The target is a DUF4382 domain-containing protein from Chitinophaga, and the chain used here may be only one domain of it. DUF marks a family whose function is not established.

Target sequence: MLAVTSCKRSGDSAPYNCTSAAMQLQIAGKTVTMRVVNNTLFRSRTDTGKFKLMSLEALSDSVRLVLNIKDGPYEESSLGSDAMQLKTYSFAKGTSNTGGFMVLGVKSGSGYRFADTDTSAITITKISPEDHIISGTYYFEADNRTTIGKGTFTNVCFSSLK

The site lies mostly on β-strands, with loops at its edges. It mixes greasy and aromatic residues (F42, F51, L53, F91, F101, Y112, F114) with charged ones (R45, D47, E57, R64, K70) and polar ones (N38, T46, T48, N68, N97). The binder is a 76-residue helical minibinder that meets this surface with its second and third helices and the loop between them.

Starting binder sequence: MSAEELLRELFREVAREFLEKHGDLVSESEVRDFVDRYLKISVSQMEKSGPEDLEYLKAKARELAWVLEQLVEANQ

Here is the predicted structure of the unmutated complex.
């Protein structure tokens, strides 16, 4: 069987293609439409913990966002499922709140200047394990709260790596 | 040195620092296996959409550091 029938979202080398995805960022009084370029669900299986990690990357002409969600812990029997909890995952530098970490990059020449994230929160409002789509909201503060943003992601496809 | 090779070196350093800090709480081989899987995902993202500069690669390394700390936090 060809790999196409075994993967609803592309694997290692195929381009990300998700026609249902919509993602918006509000930053510095502007609304920016973000293009999702990858969204991958993978698992940690260690003696000390089993969890799901989702990493969503999106770009625009001016910024890069990465949303990292840690969901768990799970028993091994539940770890293979593509379900995730509908809750808010938070990050705060210097605390135990580390489960909802965001990275902001601001385009600078041919590369990016990456902001230092102070806090972030990512809320999953909907997930369909069957359709491999996820929706939610997010908020972040970076560079000693001089850069603040928020937004939404809707029906974003994800690839699942077991 | 290629972007992939540089990222691999950055990831190796992150893993080394993590294991020095938390090695009594985690298995070295499990951490290195996880880092290898994360590297494969990160390289795939770079080939499709990522920029090639050092700041991007450092950001990926900071993302890995965050992921590794979750292993300790989830079980504590």
């Amino acid at each position: 069987m060809l790999a196409v029938t075994s993967c609803k979202r592309s694997g290692d080398s195929a381009p990300y293609n998700c026609t249902s995805a919509a993602m918006q960022l509000q930053i510095a009084g502007k609304t920016v439409t973000m293009r999702v370029v990858n969204n991958t669900l993978f698992r940690s299986r260690t003696d000390t913990g089993k969890f799901k990690l989702m990493s969503l990357e999106a770009l625009s002409d001016s910024v890069r966002l990465v949303l990292n969600i840690k969901d768990g812990p799970y028993e091994e029997s539940s770890l293979g499922s593509d379900a995730m909890q509908l809750k808010t995952y938070s990050f705060a530098k210097g605390t135990s709140n580390t489960g909802g970490f965001m990275v902001l990059g601001v385009k600078s020449g041919s590369g990016y200047r990456f902001a230092d994230t102070d806090t972030s929160a990512i809320t999953i409002t909907k997930i369909s394990p069957e359709d491999h789509i996820i929706s939610g909201t997010y908020y972040f503060e970076a560079d000693n709260r001089t850069t603040i943003g928020k937004g939404t992601f809707t029906n974003v496809c994800f690839s699942s790596l077991k | 040195m290629s972007a992939e090779e540089l990222l691999r070196e950055l990831f190796r350093e992150v893993a080394r620092e993590f294991l020095e800090k938390h090695g009594d709480l985690v298995s070295e081989s499990e951490v290195r296996d996880f880092v290898d899987r994360y590297l494969k995902i990160s390289v795939s993202q770079m080939e499709k959409s990522g920029p090639e500069d050092l700041e991007y690669l450092k950001a990926k390394a900071r993302e890995l550091a965050w992921v590794l700390e979750q292993l300790v936090e989830a079980n504590q």

In the starting model, helix 2 sets F34 and Y38 against the target's F42, and K48 near the loop at A14. Helix 3 places E63 in a salt bridge with the target's R64, and W66 among N68, F91 and F101. Nothing here has been measured in a lab: the structures are modelled, and each effect is called from a structure prediction model's own scoring of the interface. The starting design is the first baseline, and each variant is compared with the baseline of the moment.

The first variant combines K48F, near the end of helix 2, with R62Y, on helix 3. Per the model, the pair probably lowers affinity for the target. In the baseline, K48 lies against S13, A14 and P15 and hydrogen-bonds to the backbone of A14, while R62 only grazes F101 and F114. The model settles on no reliable pose for the variant, so its new contacts can't be read. Phenylalanine's side chain cannot replace the lysine's hydrogen bond, which may be part of the cost.

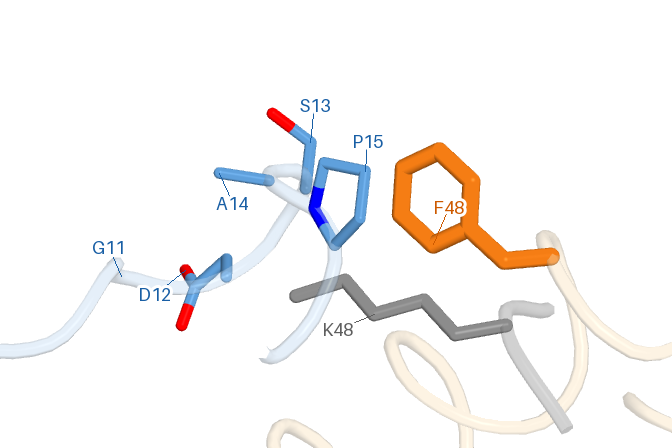
K48F on the binder, new side chain orange and old one gray, laid onto the earlier pose near the target's S13, A14 and P15 in blue. Throughout, dashed lines are the polar contacts of just the one model drawn; only those that persist from model to model count as bonds in the text.

Next come Y56L and E63D, both on helix 3. The binding call for this pair against the target is no change, as predicted. Y56 gives up its hydrogen bond to the target's E57, but L56 still rests on R64 and reaches Y112. D63 keeps the salt bridge with R64 and the contact with V66, though not the one with V103. The retained acid probably helps explain why so little changes. The baseline stays as it was.

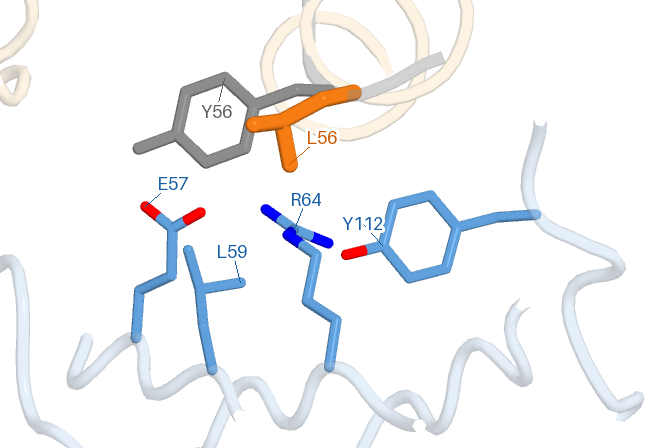
Y56L, with the target's E57, L59, R64 and Y112.

K60Y and Q70E also sit on helix 3. For the binder carrying them, the association with the target is predicted to be disfavored relative to the baseline. K60 starts close to the target's R64, like charge near like, and Q70 touches K70 and hydrogen-bonds to T98. On charge alone, both substitutions might look helpful: one removes a repulsion, and the other brings an acid toward a lysine. The variant's pose is too uncertain to show what goes wrong, and the contacts don't explain it.

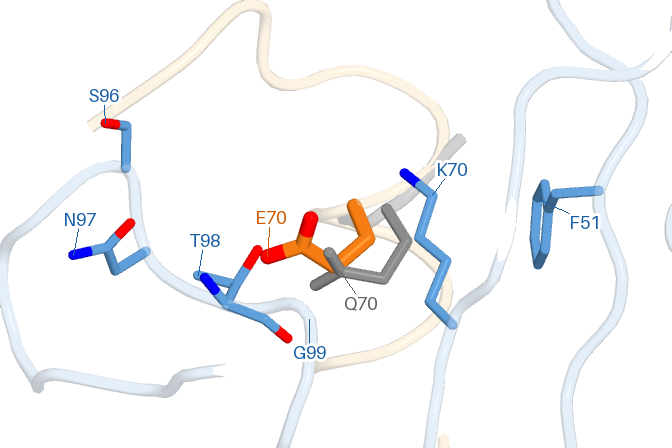
Q70E laid onto the earlier pose, with the target's K70, N97 and T98 among the residues drawn.

F34I and K48R are both on helix 2. The variant looks, in the model, like a much better binder than the baseline. I34 keeps its contact with S44 but drops F42, and R48 loses K48's contacts at S13, A14 and P15 without gaining a steady one. Elsewhere, E30 now touches and hydrogen-bonds to T48, and R37 covers F42. The direct contacts don't account for so large a gain, and the pair leaves its source open. Both substitutions are carried forward, and this design becomes the baseline.

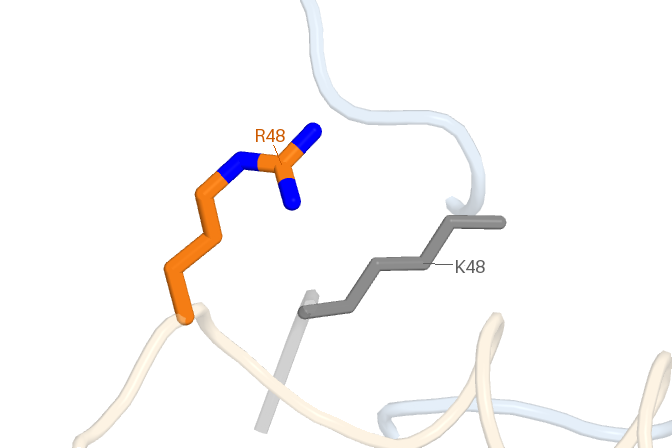
K48R, with the old binder laid onto the new pose; no target residue is close enough to be drawn.

E30R, near the start of helix 2, is joined by Y38R two turns further on. Per the model, the pair probably lowers affinity for the target, and by a lot. E30 sits against T46 and T48 and hydrogen-bonds to T48; R30 moves to the target's R45 instead, touching it and hydrogen-bonding to its backbone. R38 still covers F42 but loses Y38's hydrogen bond to N68. Contacts from I34, R37 and K40 also disappear. Placing an arginine beside the target's own arginine is a plausible part of the problem.

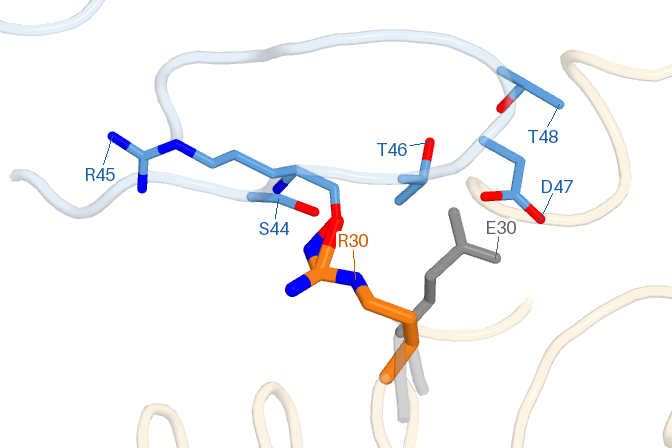
E30R, with the target's R45, T46, D47 and T48 among the residues drawn.

The next variant pairs E30P on helix 2 with Q70L on helix 3. The binding call against the target is a large predicted loss. In the baseline, E30 holds the T46 and T48 loop, while Q70 lies on F51 and K70 and hydrogen-bonds to N97. Neither proline nor leucine has a side chain that can hydrogen-bond, so both anchors are probably given up. The variant's own pose is unreliable, and the two effects can't be separated.

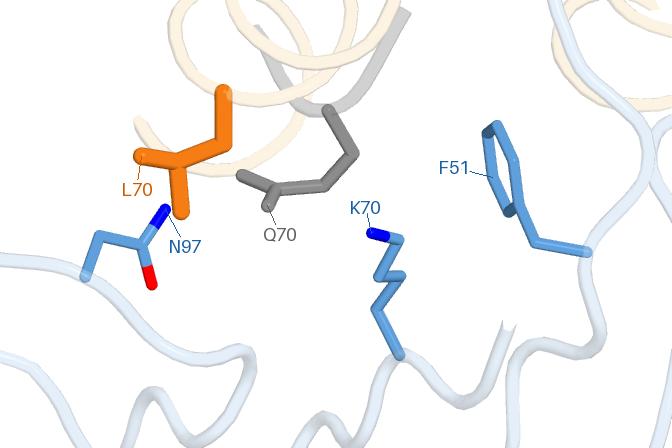
Q70L laid onto the earlier pose, with the target's F51, K70 and N97.

R62S and V67L fall on helix 3. For the binder carrying them, the association with the target is predicted to be strongly disfavored relative to the baseline. R62 hydrogen-bonds to the backbone of the target's A115, and the much shorter S62 makes no lasting contact. L67 stays on L53, just as V67 does. Further away, Y38 loses N68, Q45 loses its hydrogen bond to S55 and K40 leaves L161. The lost reach at position 62 is the clearest local change, though V67L isn't cleared.

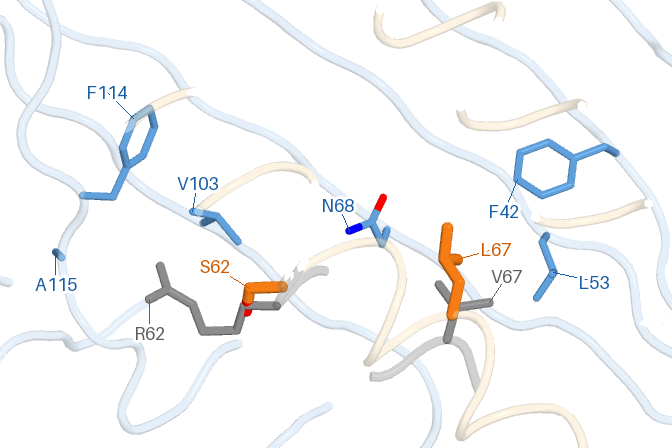
V67L and R62S, with the target's L53, F114 and A115 among the residues drawn.

L71Q and N75Q lie near the end of helix 3. The variant looks, by prediction, like a worse binder than the baseline. L71 covers the target's F51. Q71 leaves it, hydrogen-bonding to S44 and touching T46, while its backbone hydrogen-bonds to T48. Q75 rests on T48 as N75 did. E30 loses T48 and ends up near the like-charged D47. Swapping a greasy contact on F51 for polar ones may be a poor trade.

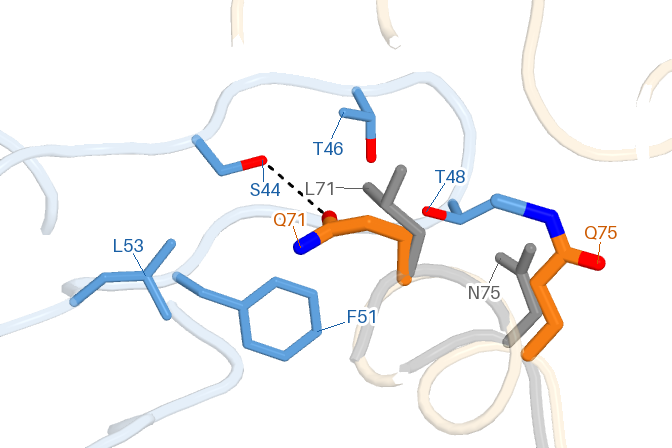
L71Q and N75Q, with the target's S44, T46, T48 and F51 among the residues drawn.

Y56F and E73Q are again on helix 3. Per the model, the pair probably lowers affinity for the target by a large margin. Y56 hydrogen-bonds to E57 and touches E57, R64 and F114; F56 keeps only R64. E73 hydrogen-bonds to N97, whereas Q73 merely brushes it. Phenylalanine lacks tyrosine's hydroxyl, which probably explains the missing hydrogen bond to E57. Contacts from K40, Q45 and V67 are lost as well, so the damage is not purely local.

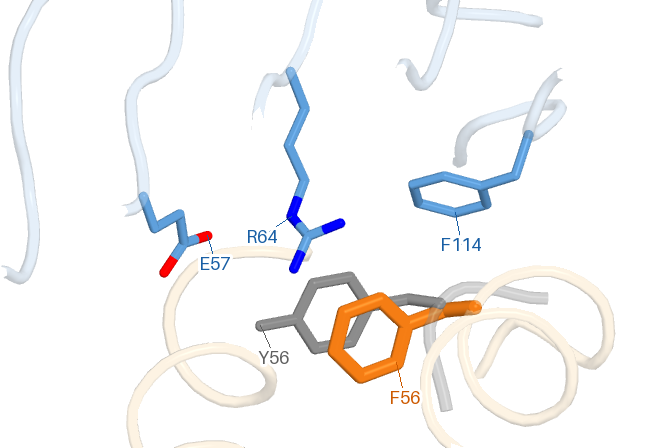
Y56F, with the target's E57, R64 and F114.

Q45K on helix 2 comes with E73K on helix 3. The binding call against the target is, again by prediction, a large loss. K45 keeps everything Q45 had, namely N38, E57 and the hydrogen bond to S55, and adds a salt bridge with E57. K73 loses the hydrogen bond to N97, and Y38 lets go of N68. The new salt bridge evidently doesn't compensate in the model; the lost N97 contact is the likelier weakness, but the pair doesn't prove it.

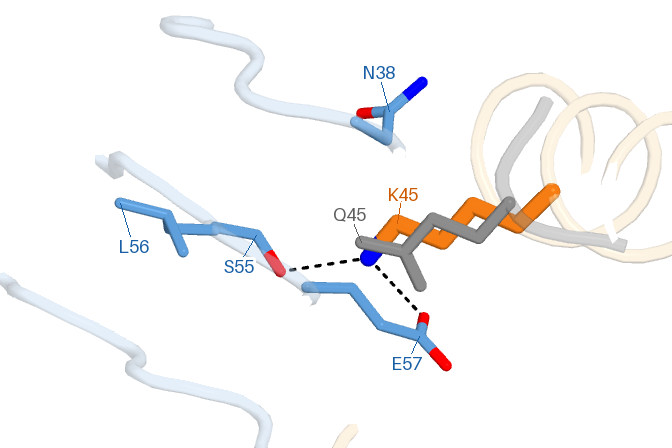
Q45K, with the target's N38, S55 and E57 among the residues drawn.

E30R appears again, now with A74W near the end of helix 3. For the binder carrying both, the association with the target is predicted to be far less favored than the baseline's. E30 brings its contacts to T46 and T48, and A74 is a small residue resting on F51. No trustworthy pose emerges for the variant. Tryptophan is far bulkier than alanine and may not fit where A74 lies, but E30R could carry some or all of the cost.

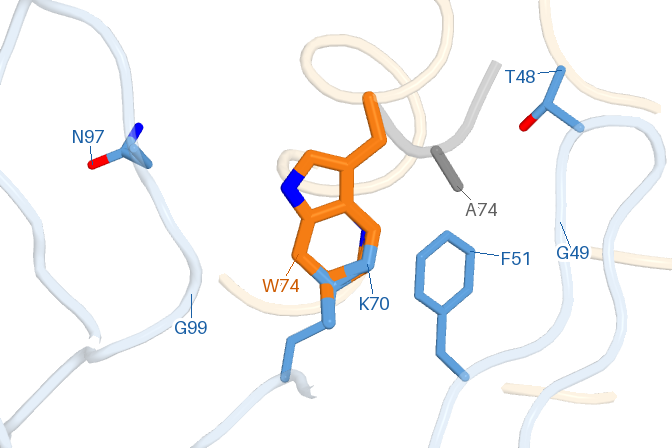
A74W, with the target's T48, F51, K70 and N97 among the residues drawn.

D53E, in the loop between the helices, is paired with A59D on helix 3. The variant looks like a much worse binder than the baseline in the model. D53 hardly meets the target, while E53 touches G111. D59 stays against F114, as A59 does, and adds a salt bridge with R64. Meanwhile E30 loses T48 and Y38 loses N68. A charged group beside aromatic F114 may cost more than the salt bridge returns, although D53E remains in the mix.

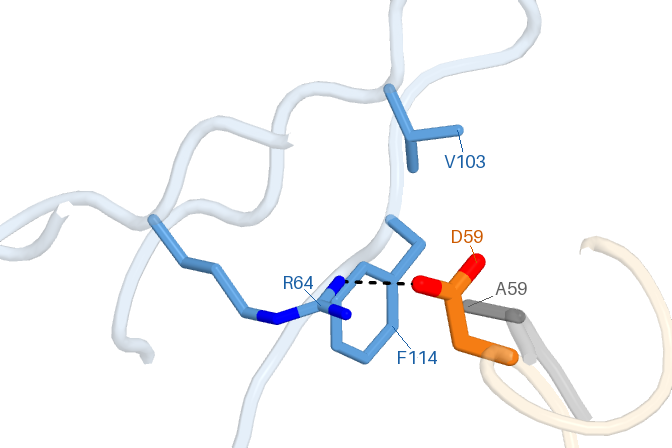
A59D, with the target's R64, V103 and F114.

Q45R on helix 2 goes with E55D at the beginning of helix 3. Per the model, the pair probably lowers affinity for the target, again severely. The binder's new arginine holds N38, S55 and E57, with a salt bridge to E57 and added hydrogen bonding to S55. D55 is one carbon shorter than E55 and nearly loses F114. S49 and E52 gain polar contacts with R64, yet Y38 loses N68 and Q70 loses its hydrogen bond to N97. The local gains at position 45 don't explain the loss; the contacts given up elsewhere may.

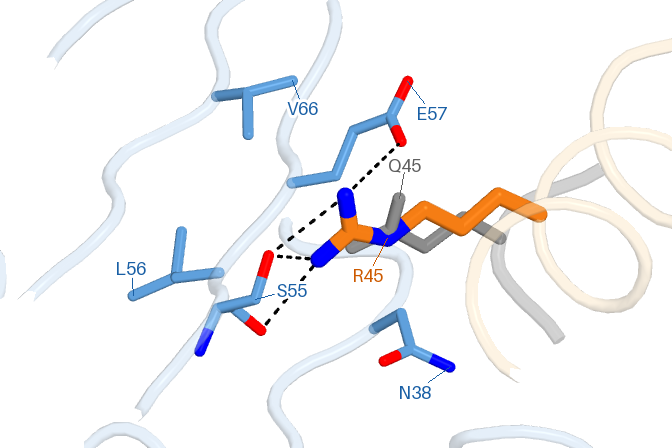
Q45R, with the target's N38, S55, E57 and V66 among the residues drawn.

A59I and Q70Y share helix 3. The binding call against the target is a large loss, as modelled. I59 still meets F114 and adds Y112. Y70 moves to F91 and F101, leaving F51 and K70, and only its backbone now hydrogen-bonds to N97. The whole pose shifts, and K60 loses its salt bridge with E57 while E30 and I34 lose touch with T48 and S44. Both new side chains are larger, so crowding is a reasonable guess.

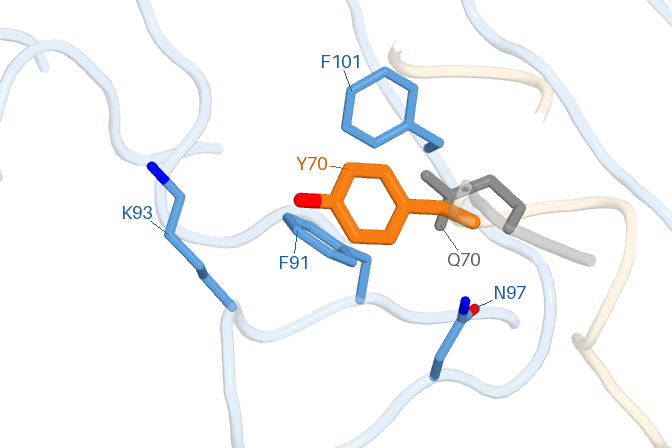
Q70Y, with the old binder laid onto the new pose and the target's F91, N97 and F101 among the residues drawn.

E30P returns with K60Y on helix 3. For the binder carrying them, the association with the target is predicted to be heavily disfavored relative to the baseline. K60 now forms a salt bridge with the target's E57, and E30 still supplies its hydrogen bonds at T48. Tyrosine carries no positive charge for E57, and proline no acid for the loop, so both interactions are probably lost. The uncertain pose prevents a direct check.

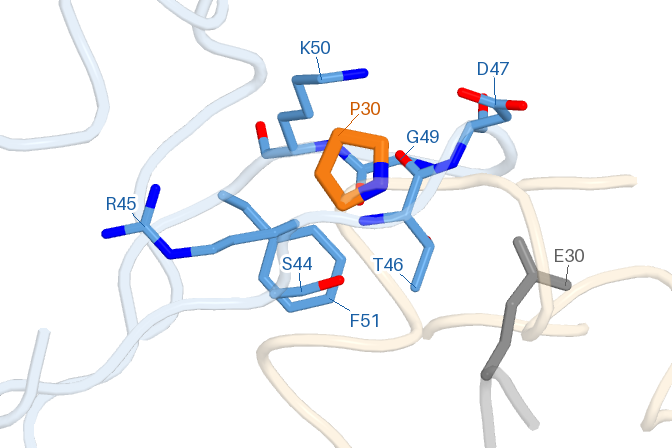
E30P laid onto the earlier pose, with the target's R45, T46 and D47 among the residues drawn.

Y56F is next combined with W66T, both on helix 3. The variant looks, per the prediction, like a much worse binder than the baseline. W66 is a broad contact, lying against N68, F91, N97, G99 and F101 and hydrogen-bonding to N97. Threonine is small and not aromatic, so it probably can't cover the same area. Y56F also puts the hydrogen bond to E57 at risk, and with no dependable pose the shares stay unknown.

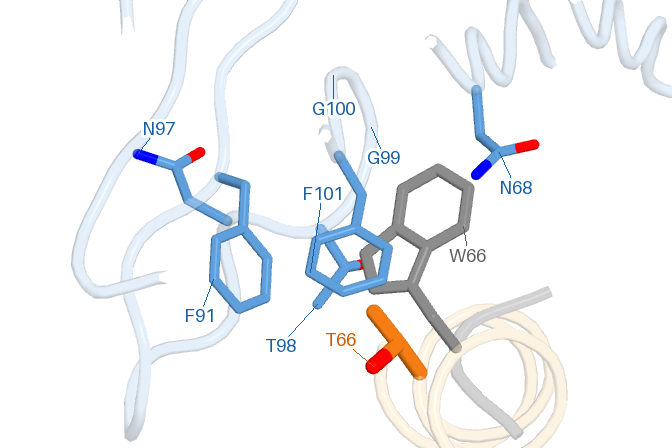
W66T, with the target's N68, F91, N97 and F101 among the residues drawn.

E30I on helix 2 and E73I on helix 3 replace two acids with the same greasy residue. Per the model, the pair probably lowers affinity for the target to a large degree. E30 hydrogen-bonds at T48 and E73 at N97. Isoleucine's side chain can do neither, which is a likely reason for the loss. Once more the modelled pose is unreliable, and neither position is isolated.

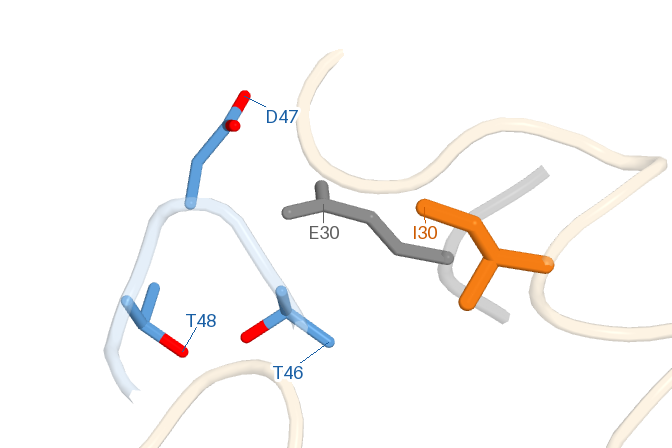
E30I, with the target's T46, D47 and T48.

P51D sits in the loop after helix 2, and N75K near the end of helix 3. The binding call against the target is a predicted gain. P51 makes no lasting contact in the baseline, whereas D51 touches R64 and Y112 and forms a salt bridge with R64. K75 only skims T48, which N75 had covered, and K40 leaves L161. An acid meeting the target's arginine is the likeliest source of the gain, though the pair doesn't isolate it. Both substitutions are carried forward into a new baseline.

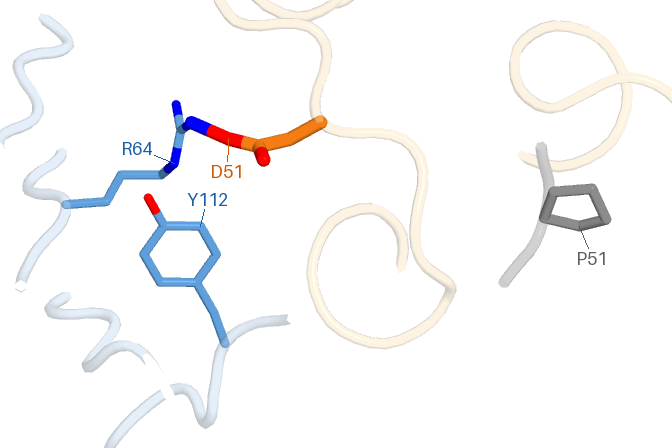
P51D, with the old binder laid onto the new pose and the target's R64 and Y112.

I41V and E47K are on helix 2. For the binder carrying them, the association with the target is predicted to be disfavored relative to the baseline. V41 keeps both of I41's contacts, T40 and F42, with a slightly smaller side chain. E47 has no steady partner, and K47 just grazes S13. V67 also loses L53. These modest changes don't clearly explain the result, and the baseline stands.

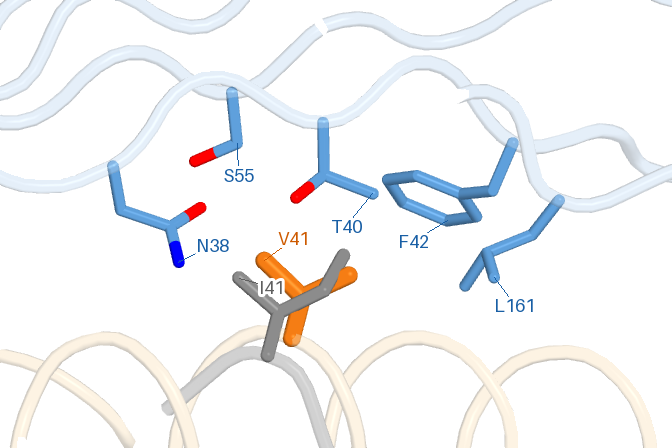
I41V, with the target's N38, T40, F42 and L161 among the residues drawn.

The overall best is therefore the design carrying F34I, K48R, P51D and N75K, predicted to bind far better than the starting one.

Final binder sequence: MSAEELLRELFREVAREFLEKHGDLVSESEVRDIVDRYLKISVSQMERSGDEDLEYLKAKARELAWVLEQLVEAKQ

In its model, R48 rests on P15, Y16 and V37 and hydrogen-bonds to the backbone of V37, while D51 holds R64.

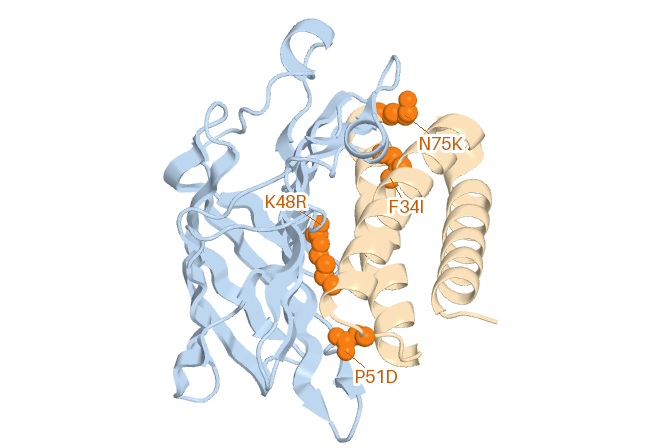
The whole final complex, target pale blue and binder pale orange, with the side chains that differ from the start as orange spheres.

What this target wants, as far as the predictions favor anything, is a polar frame around greasy contacts. At position 30 they favor glutamate, which can hydrogen-bond at the T46 and T48 loop; arginine, proline and isoleucine all come with large losses, though always beside a second substitution. Near R64, an acid suits position 51, and aspartate seems to serve as well as glutamate at 63. Near N97, glutamate at 73 and glutamine at 70 look worth keeping, since every replacement tried falls in a losing pair.

The center of helix 3 favors W66 for its wide aromatic contact, L71 and a small A74 over F51, and a small, uncharged A59 beside F114. Y56 is less clear: leucine costs nothing in the starting design, yet phenylalanine appears in two heavy losses later. K60, which can pair with E57, and R62, which can reach A115, are also better left alone. On helix 2, the predictions favor isoleucine at 34 and 41, tyrosine at 38, and arginine at 48.

The main things to avoid are a positive charge near the target's R45, bulk at 59 or 74, and trust in a single new salt bridge: extra pairing with E57 from position 45, or with R64 from position 59, accompanies large predicted losses. Since the substitutions came in pairs, testing them singly would be the best way to firm up these lessons.